Engineer: The target is a YbjN domain-containing protein from Rikenellaceae.

Target sequence: MKTRITLLLLTLALLFPATTAWGADGPSAFAKRTQKEIMAYLRDAGYAPQIDEDGDILFTYQELKCYISLEDGDEGELFTKTFLLFSIPEDMTATDEVLLREAINKANEEYRMVKCYYTDTRILFMVDSWIRNASDYTSFFKLYMRGLHYASNEVMYGEE

Starting minibinder: SLAERALEKAERIYQEIQEIKAAGDSEENKEEVAKKRFQFLKLLANAENAGGEEYKEEIEALKRALR

Backbone model:
């Protein structure tokens, strides 16, 4: 039941109010510039995106919270993750876990480009892609989001 | 809103669970209850994602009712 992800950013904020340590261990200038271009695309498309505590883009797509992370690759590319997070219920029974694995397996079979998995705290739907520039990402953005939306609705909401 | 639709569906599924339990304890009914129970839990997770802070008390009350 404990939140784990935000503690890292909180500790940095406690040491240096209003500033972060973006030194050589942080994202490259290229990753930051590409993130800004994706942010501009999302703003122009009407999404009102923001940068969250982990440094990811956070926005709302058809009432779903969505995140975009960028990581530097080895040869001038960026690895992007576009994903949805849902809390996993506490106190899942063994039967609940079987049903979850079955739903996840079905979603992975049915939806192109979308992978679904769970951890002890989250159910995740994710599209990964390698890009060399922002337009590589934005050209397929609508397809990524359609896949995430349909897969997550099937697993988390179910049929009408 | 998505959160409202998910919570409305969760309430309907809760009532369906109670109806199935009232109809008897057959193995078919037990399996159906287990599937609906899990769908109920997923709908609460969906509602939390879509609008969690606004509906936090309702989500928690429904979690308690299912236990």
């Amino acid at each position: 039941m404990k939140t784990r992800i935000t503690l890292l950013l909180l500790t940095l904020a406690l040491l240096f109010p209003a500033t972060t340590a973006w030194g050589a261990d942080g994202p490259s200038a290229f990753a930051k510039r590409t993130q800004k271009e994706i942010m501009a695309y999302l703003r122009d498309a009407g999404y009102a995106p923001q940068i969250d505590e982990d440094g990811d883009i956070l926005f709302t797509y058809q009432e779903l919270k969505c995140y975009i992370s960028l990581e530097d690759g080895d040869e001038g590319e960026l690895f992007t993750k576009t994903f949805l997070l849902f809390s996993i219920p506490e106190d899942m029974t063994a039967t609940d876990e079987v049903l979850l694995r079955e739903a996840i397996n079905k979603a992975n079979e049915e939806y192109r480009m979308v992978k679904c998995y769970y951890t002890d705290t989250r159910i995740l739907f994710m599209v990964d892609s390698w890009i060399r520039n922002a337009s590589d990402y934005t050209s397929f953005f609508k397809l990524y989001m359609r896949g995430l939306h349909y897969a997550s609705n099937e697993v988390m909401y179910g049929e009408e | 809103s998505l959160a409202e639709r998910a919570l409305e569906k969760a309430e309907r599924i809760y009532q369906e669970i109670q109806e199935i339990k009232a109809a008897g304890d057959s193995e078919e009914n037990k399996e159906e209850v287990a599937k609906k129970r899990f769908q109920f839990l997923k709908l609460l997770a969906n509602a939390e994602n879509a609008g969690g802070e606004e509906y936090k008390e309702e989500i928690e009350a429904l979690k308690r009712a299912l236990r």

Analyst: Every verdict on binding comes from a predicted interface score, and the structures too are computed, not measured.

Engineer: With the starting design as the reference, what do the binder mutations K42R and A45R do?

Analyst: The variant is far inferior by the score, with no reliable placement on the target. In the reference, K42 on helix 2 hydrogen-bonds to the backbone of target V155 and rests against M156, while A45 just grazes target F86, S87 and M156. Arginines may be too bulky for this largely nonpolar patch, though neither is tested alone.

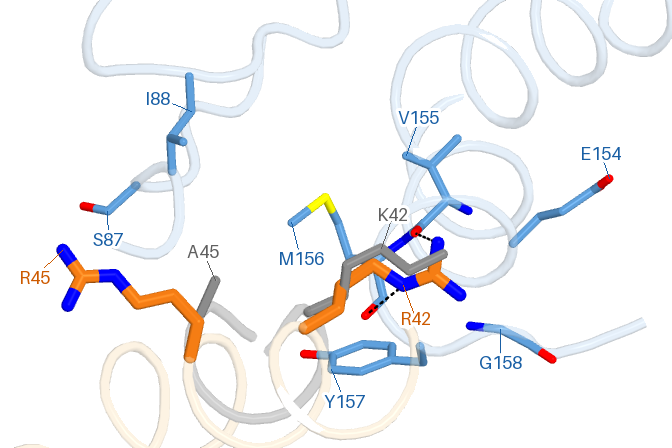
K42R and A45R near target S87, V155 and M156, with old side chains gray, new ones orange and target residues blue. In every panel, a dashed line is a polar contact in that particular model; the text counts only contacts that most of the models share.

Engineer: What about L2Y with F38Q?

Analyst: That pair is also far inferior, and its binding mode is uncertain. The binder's L2, on helix 1, lies against target E63 and L64, and F38, on helix 2, covers target D96, L99 and L100. A polar glutamine probably covers those leucines poorly, but the tyrosine may contribute too.

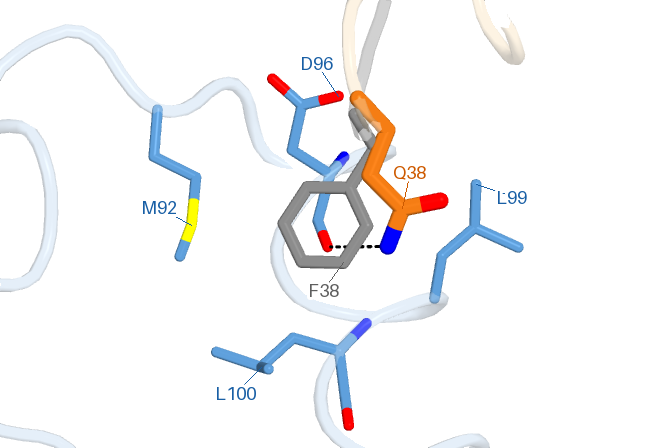
F38Q beside target M92, D96, L99 and L100.

Engineer: How does L41Y fare alone?

Analyst: By the score, it is far inferior to the reference. The binder's L41, on helix 2, makes a nonpolar contact with P89 in a target loop. Tyrosine's larger, rigid ring may not fit there, although the modelled complex is too uncertain to show a clash.

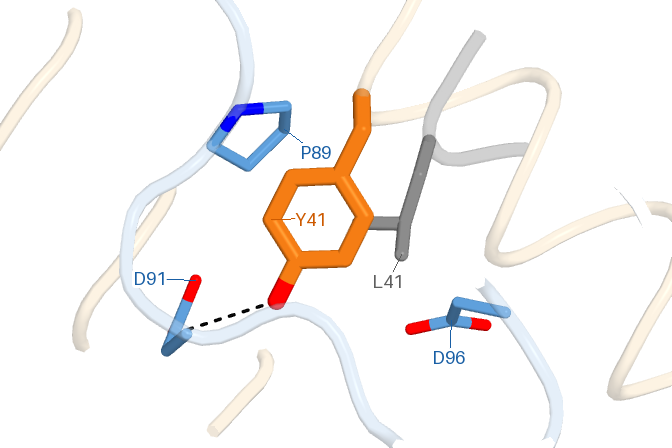
L41Y with target P89, D91 and D96.

Engineer: And L2M together with F38Y?

Analyst: The result is far inferior, with no dependable pose. Both mutations are chemically mild, so the size of the loss is notable. Tyrosine's hydroxyl may be awkward to bury against target L99 and L100, or flexible methionine may sit less well against target L64.

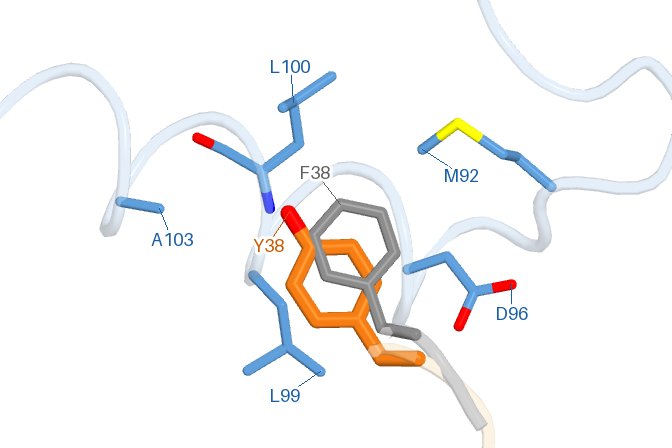
F38Y among target M92, D96, L99, L100 and A103.

Engineer: Suppose L2M is paired with A6Q instead.

Analyst: The score rates that inferior, and the new contacts cannot be trusted. The binder's A6, on helix 1, sits against the ring of target Y157, where glutamine may lack room. Since L2M is again accompanied, its own effect remains unknown.

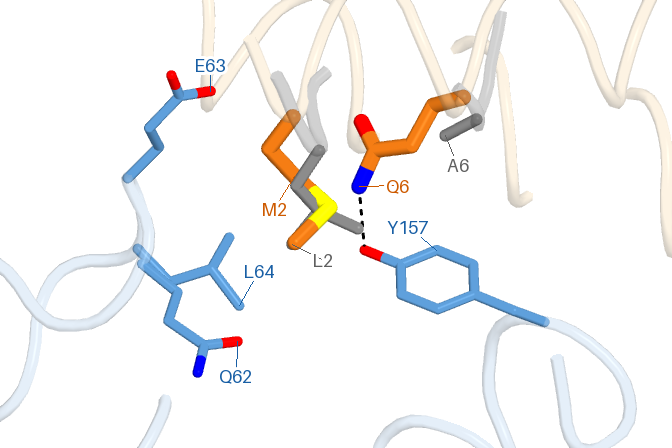
L2M and A6Q near target Q62, E63, L64 and Y157.

Engineer: What comes of R5H and A34M?

Analyst: This variant is inferior by the score and has no clear docking position. The binder's R5 forms a salt bridge with target E63, which a shorter, mostly neutral histidine is unlikely to keep. A34, on helix 2, only brushes target T95 and L99, and nothing shows that methionine makes use of that gap.

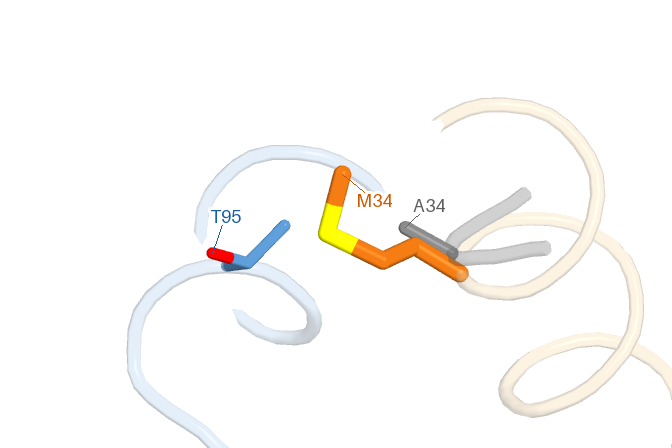
A34M next to target T95.

Engineer: The next trial combines K35E and A50R. How does it compare?

Analyst: It is far superior by the score and becomes the reference, carrying both helix 2 mutations forward. Where A50 hardly reaches target E63, R50 lies along target E63 and L64 and hydrogen-bonds to N153 and the backbone of Q62. Arginine plausibly suits this site because its long stem can pack while its tip donates hydrogen bonds. E35 settles against target L99, which K35 only skims, and the binder's A45 gains packing on target F86, although L2 loses target L64. The new arginine contacts are an attractive explanation, but the trial does not separate the mutations.

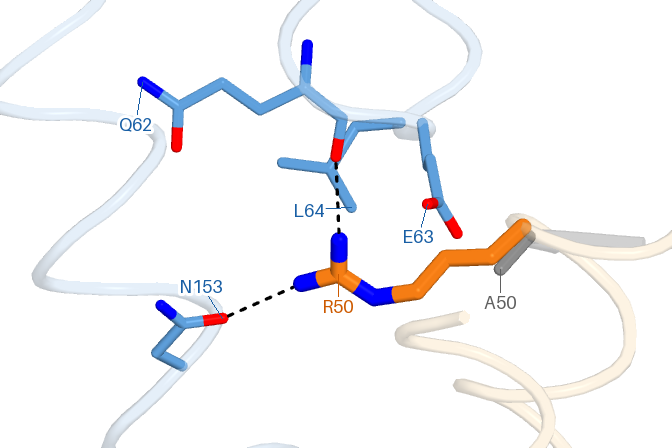
A50R with target Q62, E63, L64 and N153.

Engineer: What does L41H do to this new reference?

Analyst: It makes the design far inferior, leaving no trustworthy pose. Histidine puts a polar ring where the binder's leucine meets target P89. Taken with L41Y, this suggests that the proline is better matched by leucine's aliphatic shape than by either ring.

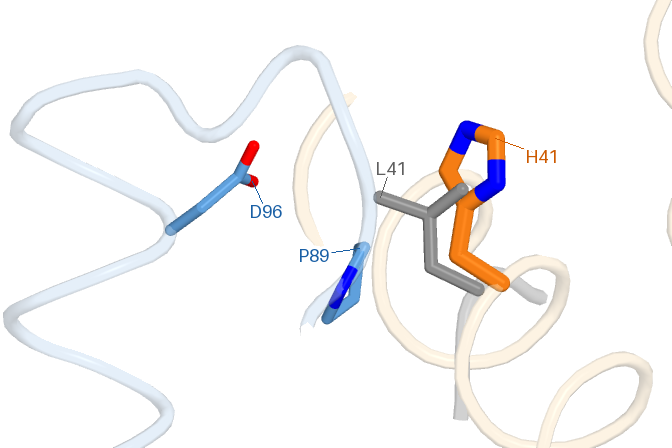
L41H beside target P89 and D96.

Engineer: And L41V, combined with R37M?

Analyst: Far inferior by the score, and the prediction does not settle on a complex. Methionine cannot keep the salt bridge from the binder's R37, on helix 2, to target D96. Valine is aliphatic but shorter than leucine, so it may fall short of target P89. Either loss could account for the result.

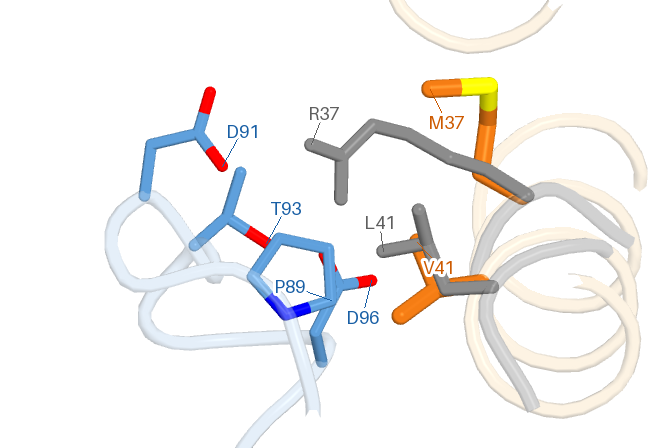
L41V and R37M near target P89, D91, T93 and D96.

Engineer: How about E35S with N46D?

Analyst: The score marks this pair far inferior, and its placement is unreliable. Serine probably cannot reach target L99 as the binder's E35 does. N46, on helix 2, lies against target F86 and M156, and aspartate would put a charge on that nonpolar surface, where shedding water is likely to be costly.

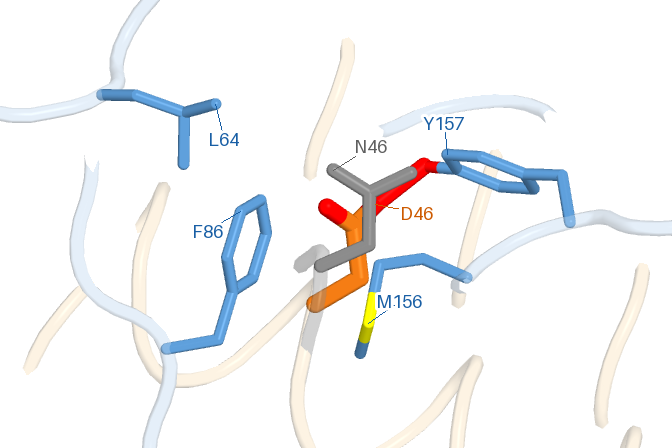
N46D among target L64, F86, M156 and Y157.

Engineer: What if E35K restores the original lysine, alongside R37H?

Analyst: That is far inferior to the reference. K35 again only skims target L99, and H37 makes a hydrogen bond to target D96 in place of the salt bridge. The binder's K9 loses its hydrogen bonds to the backbone of target Y157 and E159, and A45 loses target F86. F38 gains a backbone hydrogen bond to target D96 and L41 gains packing on target M92, apparently without compensating. R50 is still present, so it cannot by itself sustain the score against these mutations.

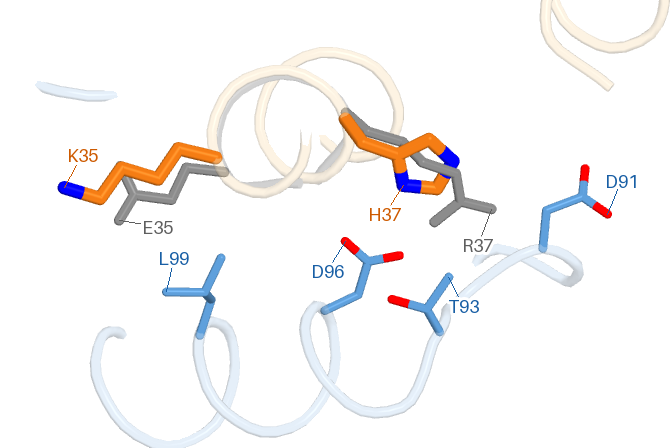
R37H and E35K with target D91, T93, D96 and L99.

Engineer: Where do F38K and R50N leave the design?

Analyst: Far inferior by the score, without a credible bound arrangement. Lysine brings a charge to where the binder's phenylalanine covers target L99 and L100. Asparagine is probably too short to span target Q62 and N153 as R50 does. Separate parts of the interface may therefore suffer at once.

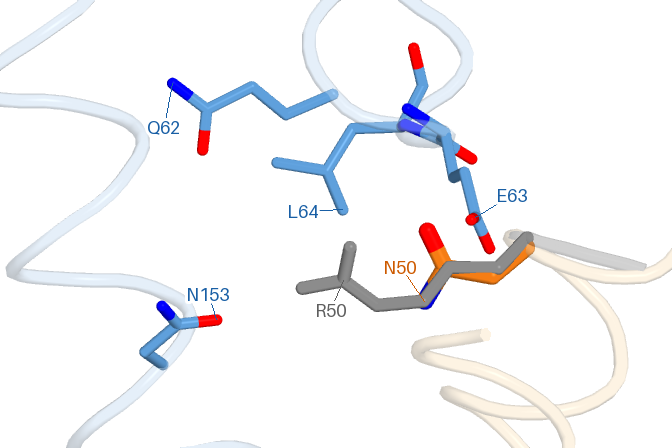
R50N near target Q62, E63, L64 and N153, with the variant laid onto the earlier design's pose.

Engineer: What happens with S1V and A45Y?

Analyst: They give a far inferior design whose contacts are uncertain. S1, at the binder's tip, scarcely meets target E63, whereas A45 already fits against target F86. Crowding by tyrosine seems the likelier cause and would agree with the trial containing A45R, but neither trial isolates position 45.

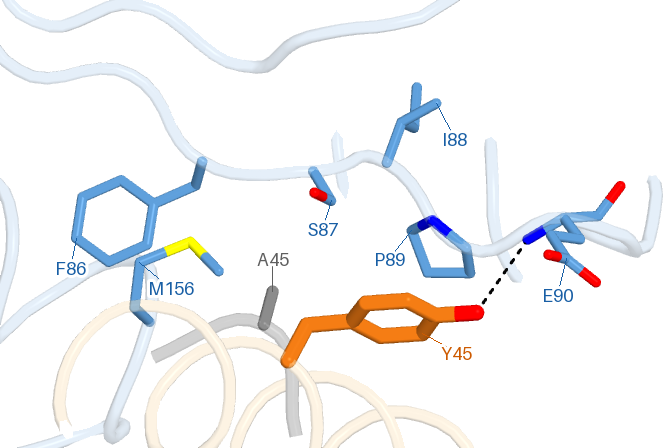
A45Y beside target F86, S87, P89 and M156.

Engineer: How does K42M do on its own?

Analyst: It is superior by the score and is carried into the reference. The binder gives up lysine's packing on target V155 and its hydrogen bond to that residue's backbone. Methionine keeps target M156 and reaches P89 and I123, suggesting that this hydrophobic pocket prefers a flexible, uncharged chain. Elsewhere, F38 gains target A103, L2 gains target Q62, and A3 makes a backbone hydrogen bond to target E63. Packing of E35 on target L99 and of A45 on target F86 is lost, so neither contact seems essential.

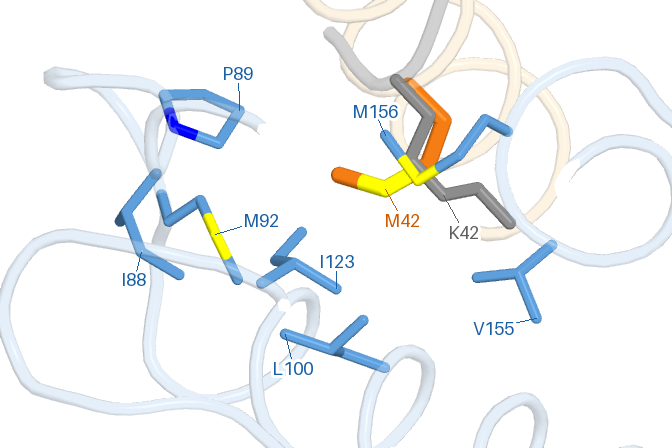
K42M among target P89, I123, V155 and M156.

Engineer: And R5M with the reversal M42K?

Analyst: The combination is inferior. The binder's K42 regains its hydrogen bond to the backbone of target V155 but leaves P89 and I123, while F38 loses target A103. Position 5 only grazes target Y157 here, as either arginine or methionine. With K42M already tested alone, the reversal is the likely cause.

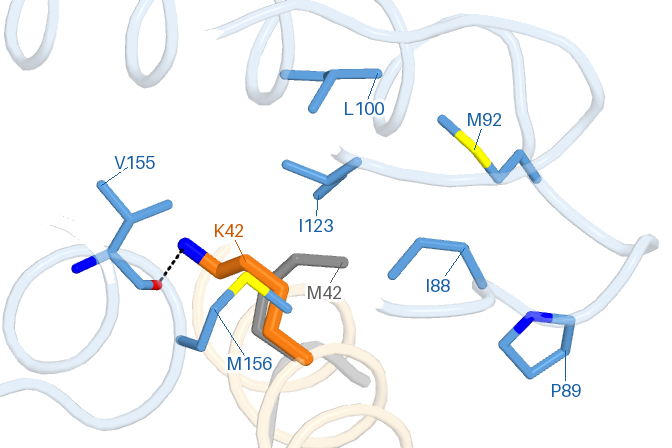
M42K with target P89, I123, V155 and M156.

Engineer: What does N46L change?

Analyst: By the score it is about level with the reference, so N46 stays. The binder's asparagine touches target M156 and hydrogen-bonds to its backbone, and leucine trades that bond for wider packing across target F86, M156 and Y157. Other contacts shift too: R5 forms a salt bridge with target E63, while A6 loses target Y157. The gains and losses appear to cancel.

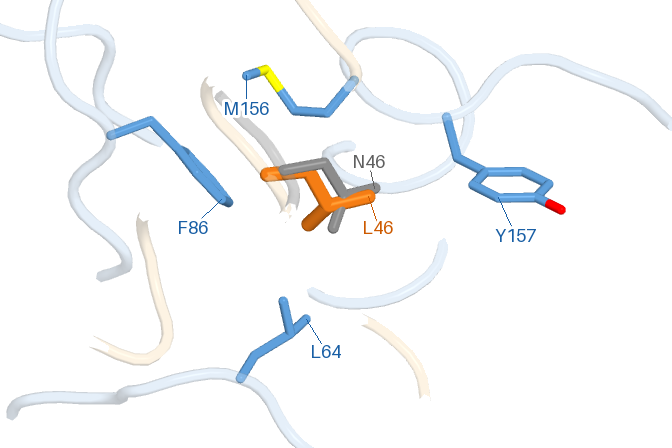
N46L near target L64, F86, M156 and Y157.

Engineer: How do F40M and N49Q compare?

Analyst: The pair is superior by the score, and both join the reference. On helix 2, Q49 keeps asparagine's hydrogen bonds to the backbone of target K65 and L85 and its packing on F86. It adds packing against target K65 and a hydrogen bond to it through the binder's backbone, while L41 loses target M92. The longer amide may fit these target strands better. Position 40 has no steady target contact before or after, so the contacts cannot explain any share F40M has in the gain.

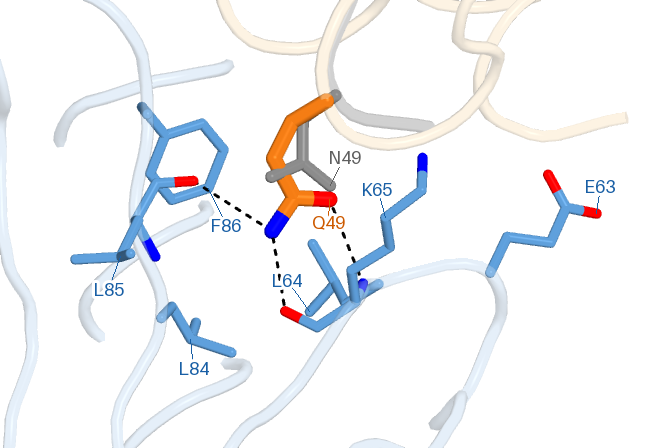
N49Q beside target K65, L85 and F86.

Engineer: Which design is best overall?

Analyst: The one carrying K35E, F40M, K42M, N49Q and A50R. It is far superior to the start by the score, and its interface is confidently predicted.

Final sequence: SLAERALEKAERIYQEIQEIKAAGDSEENKEEVAEKRFQMLMLLANAEQRGGEEYKEEIEALKRALR

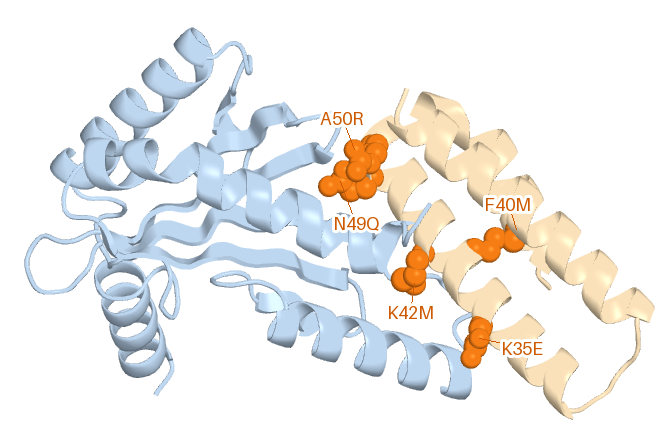
The final complex, with the target pale blue, the binder pale orange and the side chains that differ from the start as orange spheres.

Engineer: What does this target want from a binder?

Analyst: The predictions favor a nonpolar center on binder helix 2: phenylalanine at 38 against target L99, L100 and A103, leucine at 41 on target P89, and methionine at 42 reaching target P89, I123 and M156. The preferences at 41 and 42 rest on single mutations, making them the clearest.

Around that center, they favor long polar side chains: arginine at 37 for target D96, glutamine at 49 for the backbone of target K65 and L85, and arginine at 50 for target Q62 and N153. These, like glutamate at 35, are supported only by paired mutations. Position 46 accepts asparagine or leucine. On helix 1, L2 meets target Q62 and E63, while A6 and K9 join helix 2's L43 around target Y157.

The predictions disfavor tyrosine or histidine at binder position 41. Less directly, they argue against bulky residues at 6 or 45, added polarity at 38, aspartate at 46, and giving up the salt bridge at 37.